# A nanobody interface with a DUF7674 protein

The target is a DUF7674 domain-containing protein from Bacteroidota: MNDFEKLDIFISKIVKDKLYEMVPEYSYYENEETGIYFFMNEFTSALIDEIEQSQSNKFIDNSFEFINSLGESHNLEIVNIVKVGVLEILYTSEKLKREKIEELLSEKLKPIFRSFSKYYY

The starting nanobody is: EVQLVESGGGLVQPGGSLRLSCAASGRNSRLNIVGWFRQAPGQEREFVALIVVRDGSTDYSDSAKGRFTISRDNAKNTVYLQMNSLKPEDTGVYFCAANIDTKVLLIYWGQGTQVTVSS

This is the structural model for those sequences.
């Protein structure tokens, strides 16, 4: 057994709970326990689709407020969830302009977002 | 700023019961999601149970289902783990962990309370 399997349930519950609290516009329903990275990927995909429609709206605003609040965590696993589950997908999306996304990120998340330039064209 | 204190551990015979408490103190210490974890000597810390304080929903590990019940007392800002039908393999240090309902998502850990199940 490893620590990540045991802690994933607790951390996953905390992150999901925070998402539904901060982003009530997001209505993804799970039938069974979903891994936190898949859950966050689905959320990010929905966010990308909304941004592509070029609407400034409550879902987009609340989503970035949520993303930025996770970046303030001192828990490294939560920061990694944001980095891999959200920021990497935003960075690599062909539908988005990276400069525009960076402007919406907190000062803590901007350097993490920029760091993907080491790995992606 | 926030402190979590576990209590209620002890030595008990197989088949016995214990009730653990996790109390939070400190300014702005309203519990949101509370988990119980345990660690036996030489093993990794493992999940036991969690509760979402605001709505009372719970989740349990396979080893805890049917024997353990997690509950809350919001007036006391305290979460309980009722452990029944205890077995020697339940022996370990039990920790509570929690986030507080604040803008910054922080996880607090208690110091732990020893549970020993032995004849």
């Amino acid at each position: 057994m490893n620590d990540f399997e045991k802690l994933d349930i607790f951390i996953s519950k905390i992150v999901k709970d925070k998402l539904y609290e901060m982003v009530p516009e997001y209505s993804y329903y799970e039938n069974e326990e979903t891994g936190i990275y898949f859950f966050m990927n689905e959320f990010t995909s929905a966010l990308i689709d909304e941004i592509e429609q070029s609407q400034s709206n409550k879902f987009i605003d609340n989503s970035f407020e949520f993303i930025n609040s996770l970046g303030e965590s001192h828990n490294l696993e939560i920061v990694n969830i944001v980095k891999v589950g959200v920021l990497e997908i935003l960075y690599t999306s062909e539908k988005l302009k990276r400069e525009k996304i960076e402007e919406l990120l907190s000062e803590k998340l901007k350097p993490i977002f920029r760091s993907f330039s080491k790995y992606y064209y | 700023e926030v402190q979590l204190v576990e209590s209620g551990g002890g030595l008990v015979q197989p088949g016995g019961s214990l009730r653990l408490s996790c109390a939070a103190s400190g300014r702005n210490s309203r519990l949101n999601i509370v988990g119980w974890f345990r660690q036996a000597p030489g093993q990794e810390r493992e999940f036991v149970a969690l509760i979402v304080v605001r709505d009372g929903s719970t989740d349990y590990s396979d080893s805890a289902k049917g024997r353990f019940t997690i509950s809350r007392d919001n007036a006391k800002n305290t979460v309980y783990l009722q452990m029944n039908s205890l077995k020697p393999e339940d022996t370990g240090v039990y920790f509570c962990a929690a986030n507080i309902d604040t803008k910054v998502l922080l996880i607090y850990w208690g110091q732990g309370t020893q549970v020993t199940v032995s004849s």

The site is mostly helical. It offers hydrophobic target residues (Leu7, Phe10, Ile14, Ile78), charged ones (including Lys13, Asp17, Lys18 and Glu21), and a polar loop from Ser73 to Asn75. Numbering runs sequentially along each chain, not by an antibody scheme. All structures and outcomes here are model predictions, not experimental measurements.

The starting design is the current lead until a variant outperforms it. Substitutions are always in the nanobody.

## CDR2 and CDR3 along the target helix

What happens with Val52 to Leu and Ala98 to Leu? The variant underperforms in silico. Val52 rests against target Lys13, whereas the longer leucine meets Asp17, a charged partner that may suit it poorly. Position 98 only grazes target Phe10 in either form.

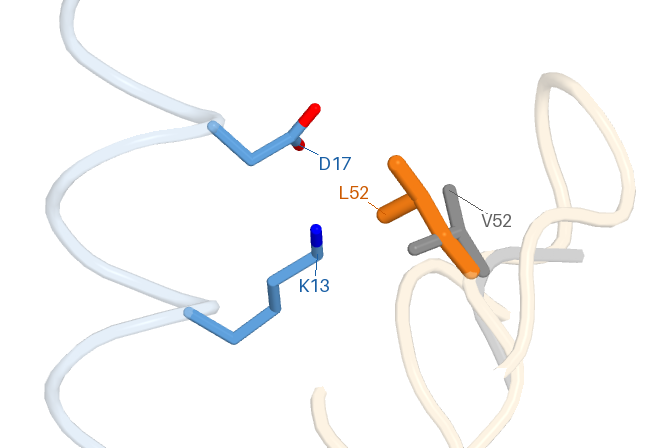
Val52 to Leu near target Lys13 and Asp17, with the old side chain gray, the new one orange and target residues blue. In every panel, a dashed line is a polar contact in that particular model; the text follows the consensus of the predictions, so the two can differ.

How do Asn99 to Asp and Asp101 to Tyr fare? They score below the current lead. Tyrosine removes a negative charge near target Glu21 but hardly reaches that residue. Asp99 keeps the contact with target Ile14, and a charge against this hydrophobic side chain may be costly.

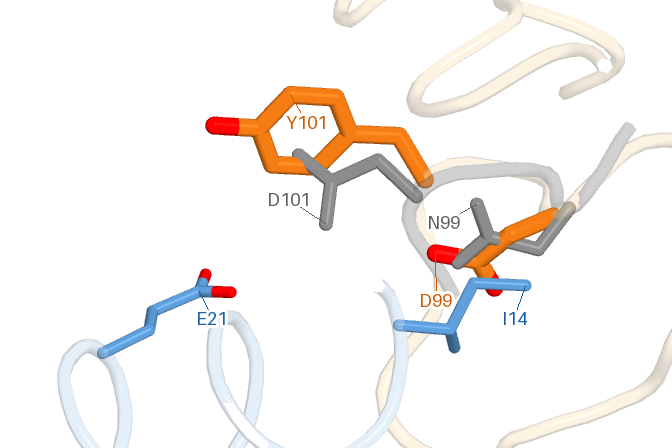
Asn99 to Asp and Asp101 to Tyr, with target Ile14 and Glu21.

What about Ala97 to Gln with Ala98 to Pro? The pair is computed to be highly unfavorable, and no reliable binding pose emerges. Ala97 sits against target Phe10, where glutamine may lack room, while proline could distort the strand leading into CDR3.

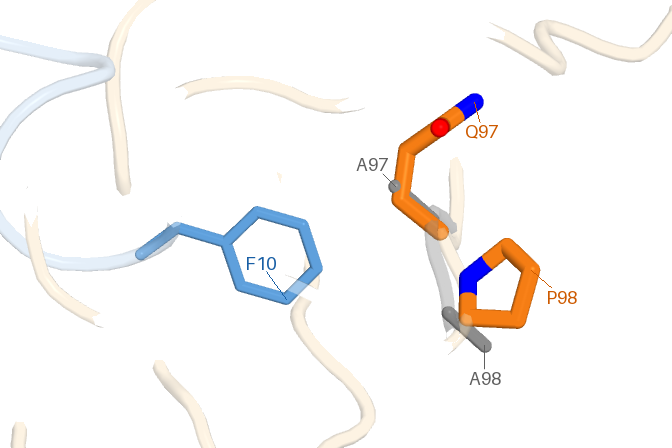
Ala97 to Gln and Ala98 to Pro, laid onto the earlier pose beside target Phe10.

What do Val52 to Glu and Val104 to Asn do? This variant scores far below the current lead and cannot be placed with confidence. The valines contact target Lys13 and Glu72, respectively. Glu52 could in principle pair with the lysine, but nearby Asp17 might repel it.

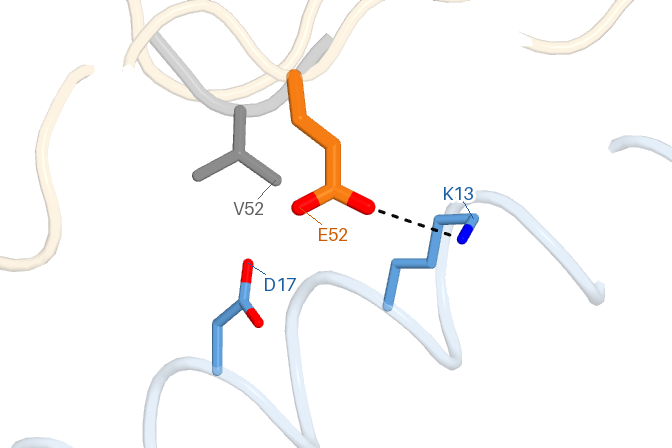
Val52 to Glu, with target Lys13 and Asp17.

And Gly35 to Phe with Thr102 to Ile? A much weaker binder is expected, with an uncertain pose. Gly35 lies just within reach of target Phe10, so an added ring may crowd the interface. Thr102 hydrogen-bonds to target Lys18 through its backbone, which isoleucine could also supply.

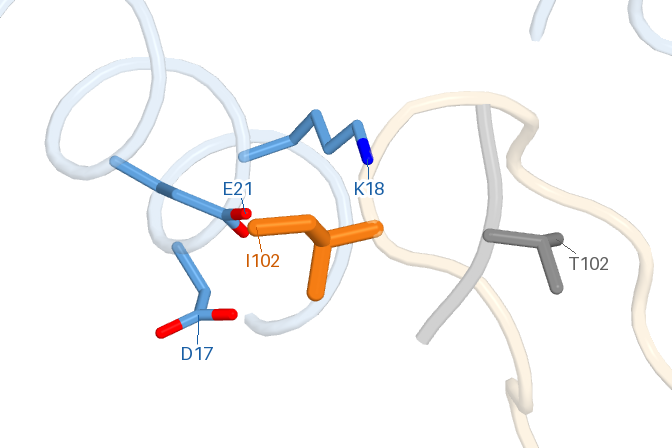
Thr102 to Ile, laid onto the earlier pose near target Asp17, Lys18 and Glu21.

## CDR1 and the base of CDR3

How does the design respond to Asn32 to Gln and Ile33 to Pro? It underperforms badly in silico, without a dependable pose. Asn32 hydrogen-bonds to target Asp17, and Ile33 spans Phe10, Lys13, Ile14 and Asp17. A longer amide and a rigid proline could each disturb that fit.

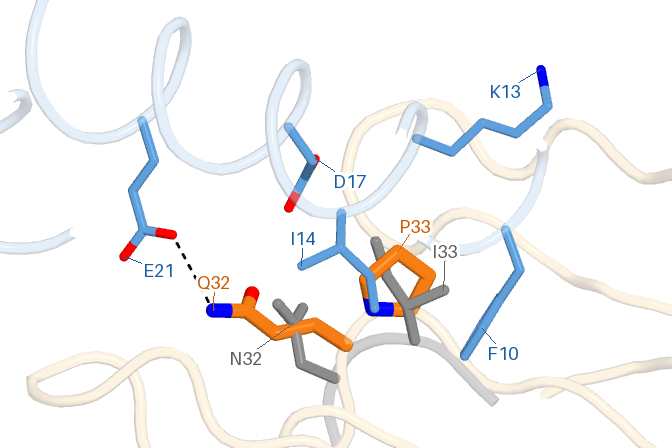
Asn32 to Gln and Ile33 to Pro, with target Phe10, Lys13, Ile14, Asp17 and Glu21.

What follows from Val34 to Ile and Ile107 to Thr? The variant scores far lower, and its placement is unresolved. Val34 is marginal to the interface, but Ile107 covers target Phe10 and Ile14. A smaller, polar threonine would probably shield them less well.

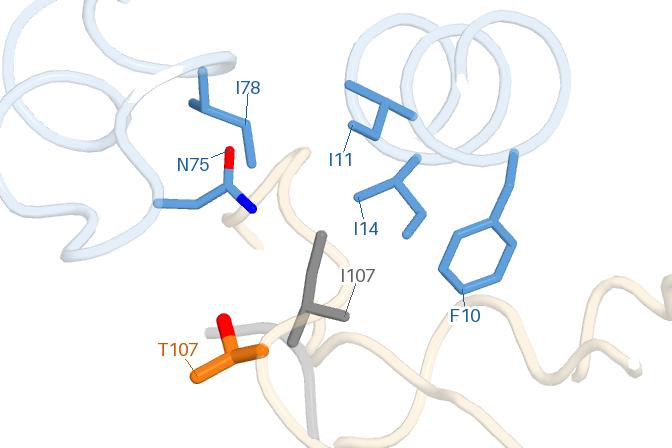
Ile107 to Thr, laid onto the earlier pose among target Phe10, Ile11, Ile14, Asn75 and Ile78.

Where do Ala98 to Phe and Asn99 to Trp leave the design? It is expected to be a far weaker binder, again with no trustworthy pose. Ala98 skims target Phe10 and Asn99 lies against Ile14. Aromatic rings suit such partners chemically, but two may be too bulky here.

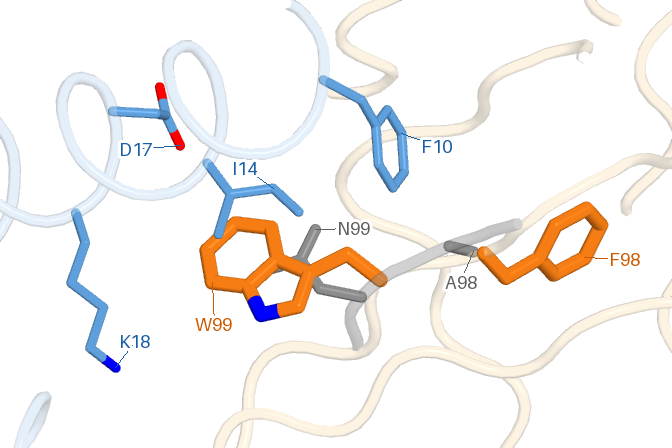
Ala98 to Phe and Asn99 to Trp, with target Phe10, Ile14, Asp17 and Lys18.

## The CDR3 tip and CDR2

What comes of Thr102 to Ser and Leu105 to Ile? The variant outperforms the starting design in silico and becomes the current lead. Ser102 keeps the backbone bond to target Lys18. Ile105 retains leucine's contacts with target Ile14, Lys18 and Ile78 and adds Val15, though the backbone bond to Ser73 drops out. Its branching may fit this largely hydrophobic patch better.

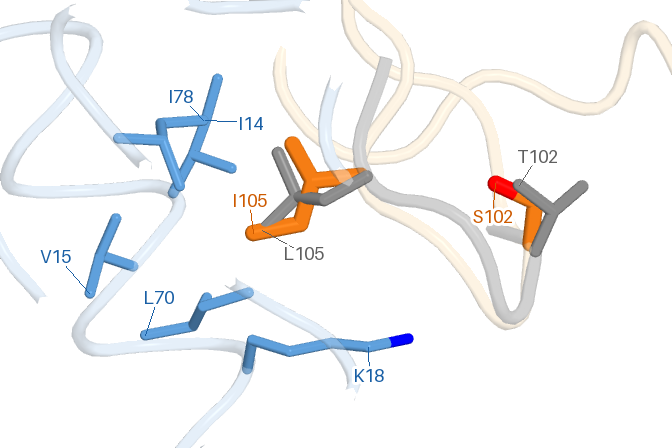
Leu105 to Ile and Thr102 to Ser, with target Ile14, Val15, Lys18, Leu70 and Ile78.

How do Val53 to Ala and Ser102 to Thr compare? They score below the current lead. Position 53 has no consistent target contact either way, and position 102 keeps its bond to target Lys18. Nanobody Lys103 loses its own backbone bond to Lys18, perhaps through a shift in the loop.

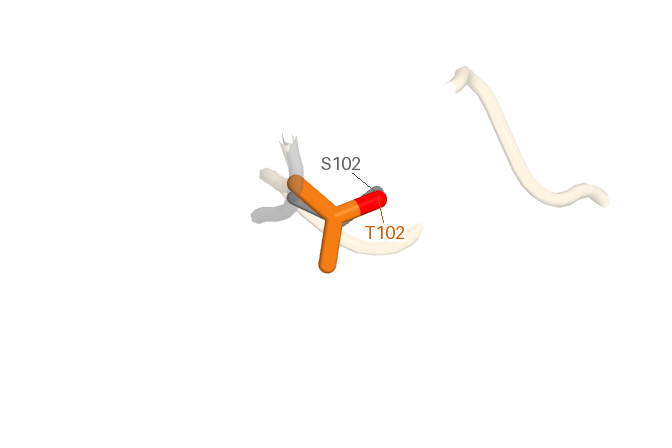
Ser102 to Thr, with no target residue close enough to be drawn.

What is the effect of Arg54 to His and Leu106 to Asp? The pair is computed to be favorable and is carried forward. His54 replaces a salt bridge to target Asp17 with a hydrogen bond and close packing. Leu106 has no stable partner in the design it comes from, whereas aspartate hydrogen-bonds to target Ser73 and His74, including the latter's backbone. A hydrogen-bond acceptor seems to suit this polar loop, although either substitution could account for the gain.

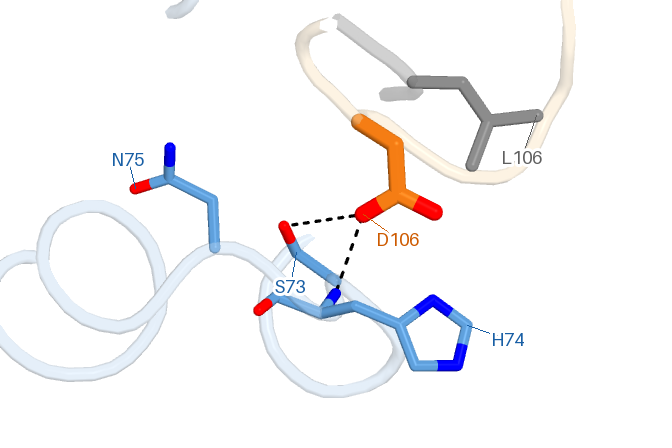
Leu106 to Asp, with target Ser73, His74 and Asn75.

## The helix face and the target loop

What happens with Leu50 to Phe and Asn99 to Leu? The variant scores far below the current lead. Phe50 meets the same target residues as before, Phe10 and Lys13, while Leu99 adds Lys18 to its Ile14 contact. However, nanobody Asn32 loses its hydrogen bond to Asp17 and His54 its packing there, suggesting that the added bulk displaces neighboring residues.

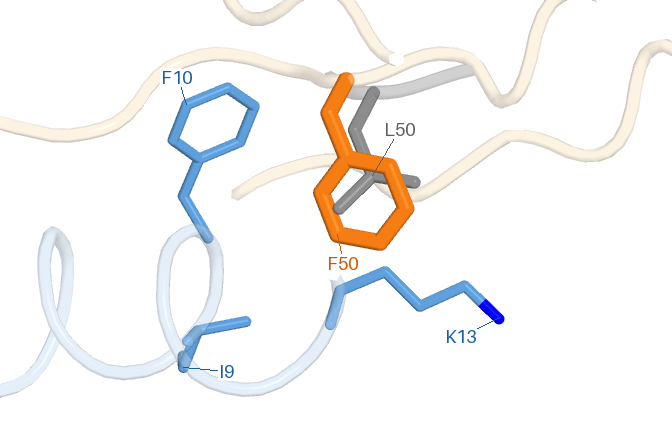
Leu50 to Phe, with target Ile9, Phe10 and Lys13.

What about Asn99 to Asp together with Ser102 to Thr? This combination underperforms in silico. The contacts with target Ile14 and Lys18 persist, so they do not explain the drop. A charge beside Ile14 is again a possible cost.

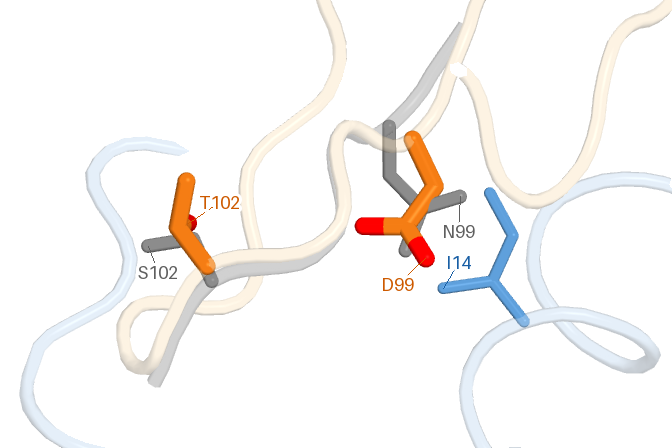
Asn99 to Asp and Ser102 to Thr, with target Ile14.

How do Asp101 to His and Ile107 to Pro fare? A weaker binder is expected. Histidine removes the like charge near target Glu21 but makes little contact with it. Ile107 in the current lead reaches target Phe10, Ile11, Ile14 and Ile78, while proline keeps only Phe10 and Ile14. That reduced coverage may outweigh any electrostatic relief.

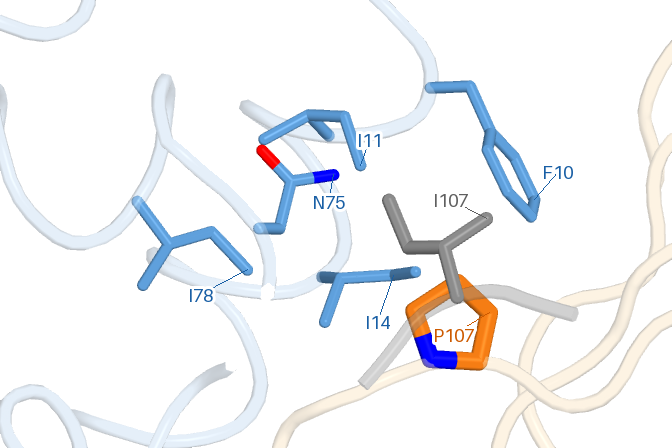
Ile107 to Pro, with target Phe10, Ile11, Ile14, Asn75 and Ile78.

What do Ala97 to Tyr and Asp106 to Leu bring? They are computed to be strongly unfavorable. Tyr97 extends beyond target Phe10 to Leu7 and Ile11 and hydrogen-bonds to Asn75, but nanobody Ile107 loses Phe10 and Ile11, as though displaced. Leu106 gives up aspartate's hydrogen bonds to the target loop and only brushes His74.

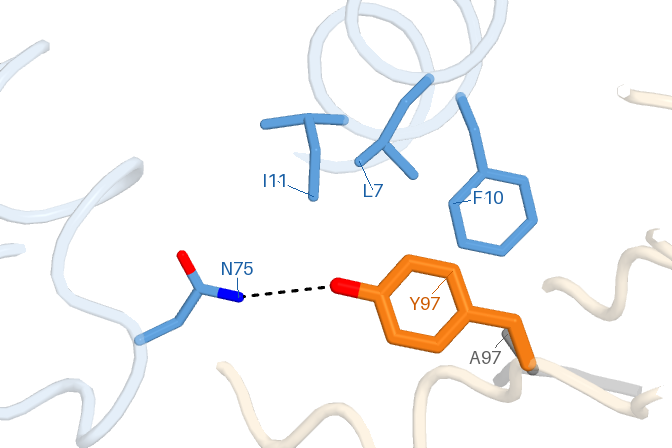
Ala97 to Tyr, with target Leu7, Phe10, Ile11 and Asn75.

And Ile33 to Tyr with Val104 to Arg? The variant underperforms by a wide margin in silico. Tyr33 keeps isoleucine's partners and hydrogen-bonds to target Asp17, but nanobody Asn32 and His54 both lose their bonds to it, possibly through crowding. Val104 lies against target Glu72, whereas arginine scarcely reaches it and forms no salt bridge.

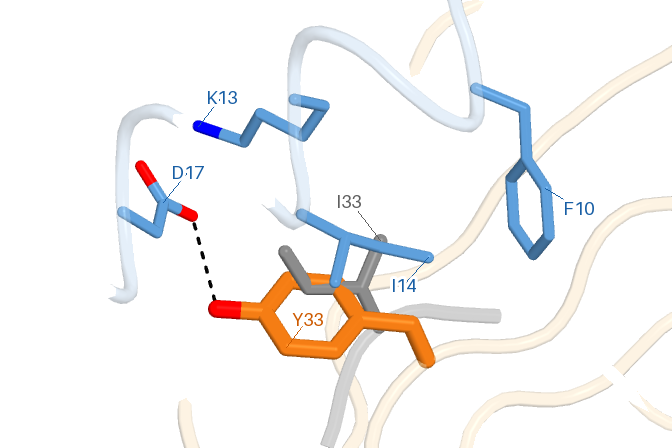
Ile33 to Tyr, with target Phe10, Lys13, Ile14 and Asp17.

What results from Ser102 to Glu and Asp106 to Glu? The variant scores above the current lead and replaces it. Glu102 preserves the backbone bond to target Lys18. Glu106 still hydrogen-bonds to the side chain and backbone of target His74, and touches Ser73 without bonding to it. Nanobody Ile105 gains target Ile14 and Val15, while Ile107 loses Phe10 and Ile14. The longer acid may let CDR3 settle differently, but the two substitutions' effects cannot be separated.

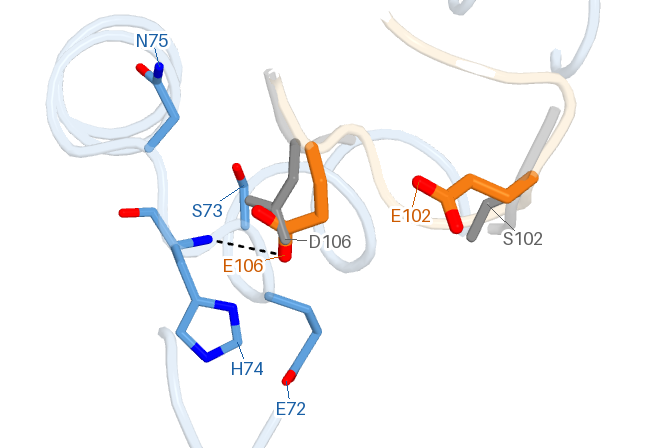
Ser102 to Glu and Asp106 to Glu, with target Glu72, Ser73, His74 and Asn75.

## The interface as a whole

This last variant is the best overall, scoring far above the start with a confidently predicted interface. It carries Arg54 to His, Thr102 to Glu, Leu105 to Ile and Leu106 to Glu.

Its sequence is: EVQLVESGGGLVQPGGSLRLSCAASGRNSRLNIVGWFRQAPGQEREFVALIVVHDGSTDYSDSAKGRFTISRDNAKNTVYLQMNSLKPEDTGVYFCAANIDEKVIEIYWGQGTQVTVSS

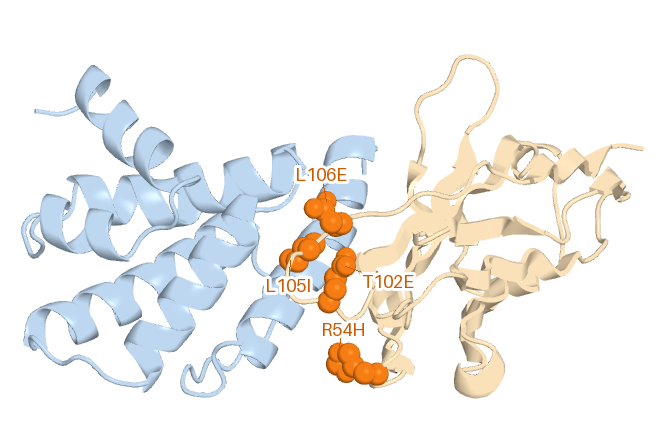
The final complex, target pale blue and nanobody pale orange, with side chains that differ from the start as orange spheres.

Because substitutions come in pairs, preferences at single positions remain inferences. The predictions favor a close hydrophobic fit over target Phe10, Ile14 and Ile78, supplied by nanobody Ile33, Phe37, Leu50, Ile105 and Ile107, with small Ala97 and neutral Asn99 alongside. Around it, they favor hydrogen bonds from Asn32 and His54 to target Asp17, a backbone bond from position 102 to Lys18, and an acidic residue at 106 facing Ser73 and His74. Nanobody Lys103 adds a salt bridge to target Glu65.

They disfavor extra bulk at nanobody positions 33, 35, 50 and 97 to 99, proline at 33, 98 or 107, aspartate at 99, and replacing Val52 or Val104 with the larger or more polar residues tried. Near the target's helix face, an added contact is a poor trade when it costs the existing hydrogen bonds to Asp17.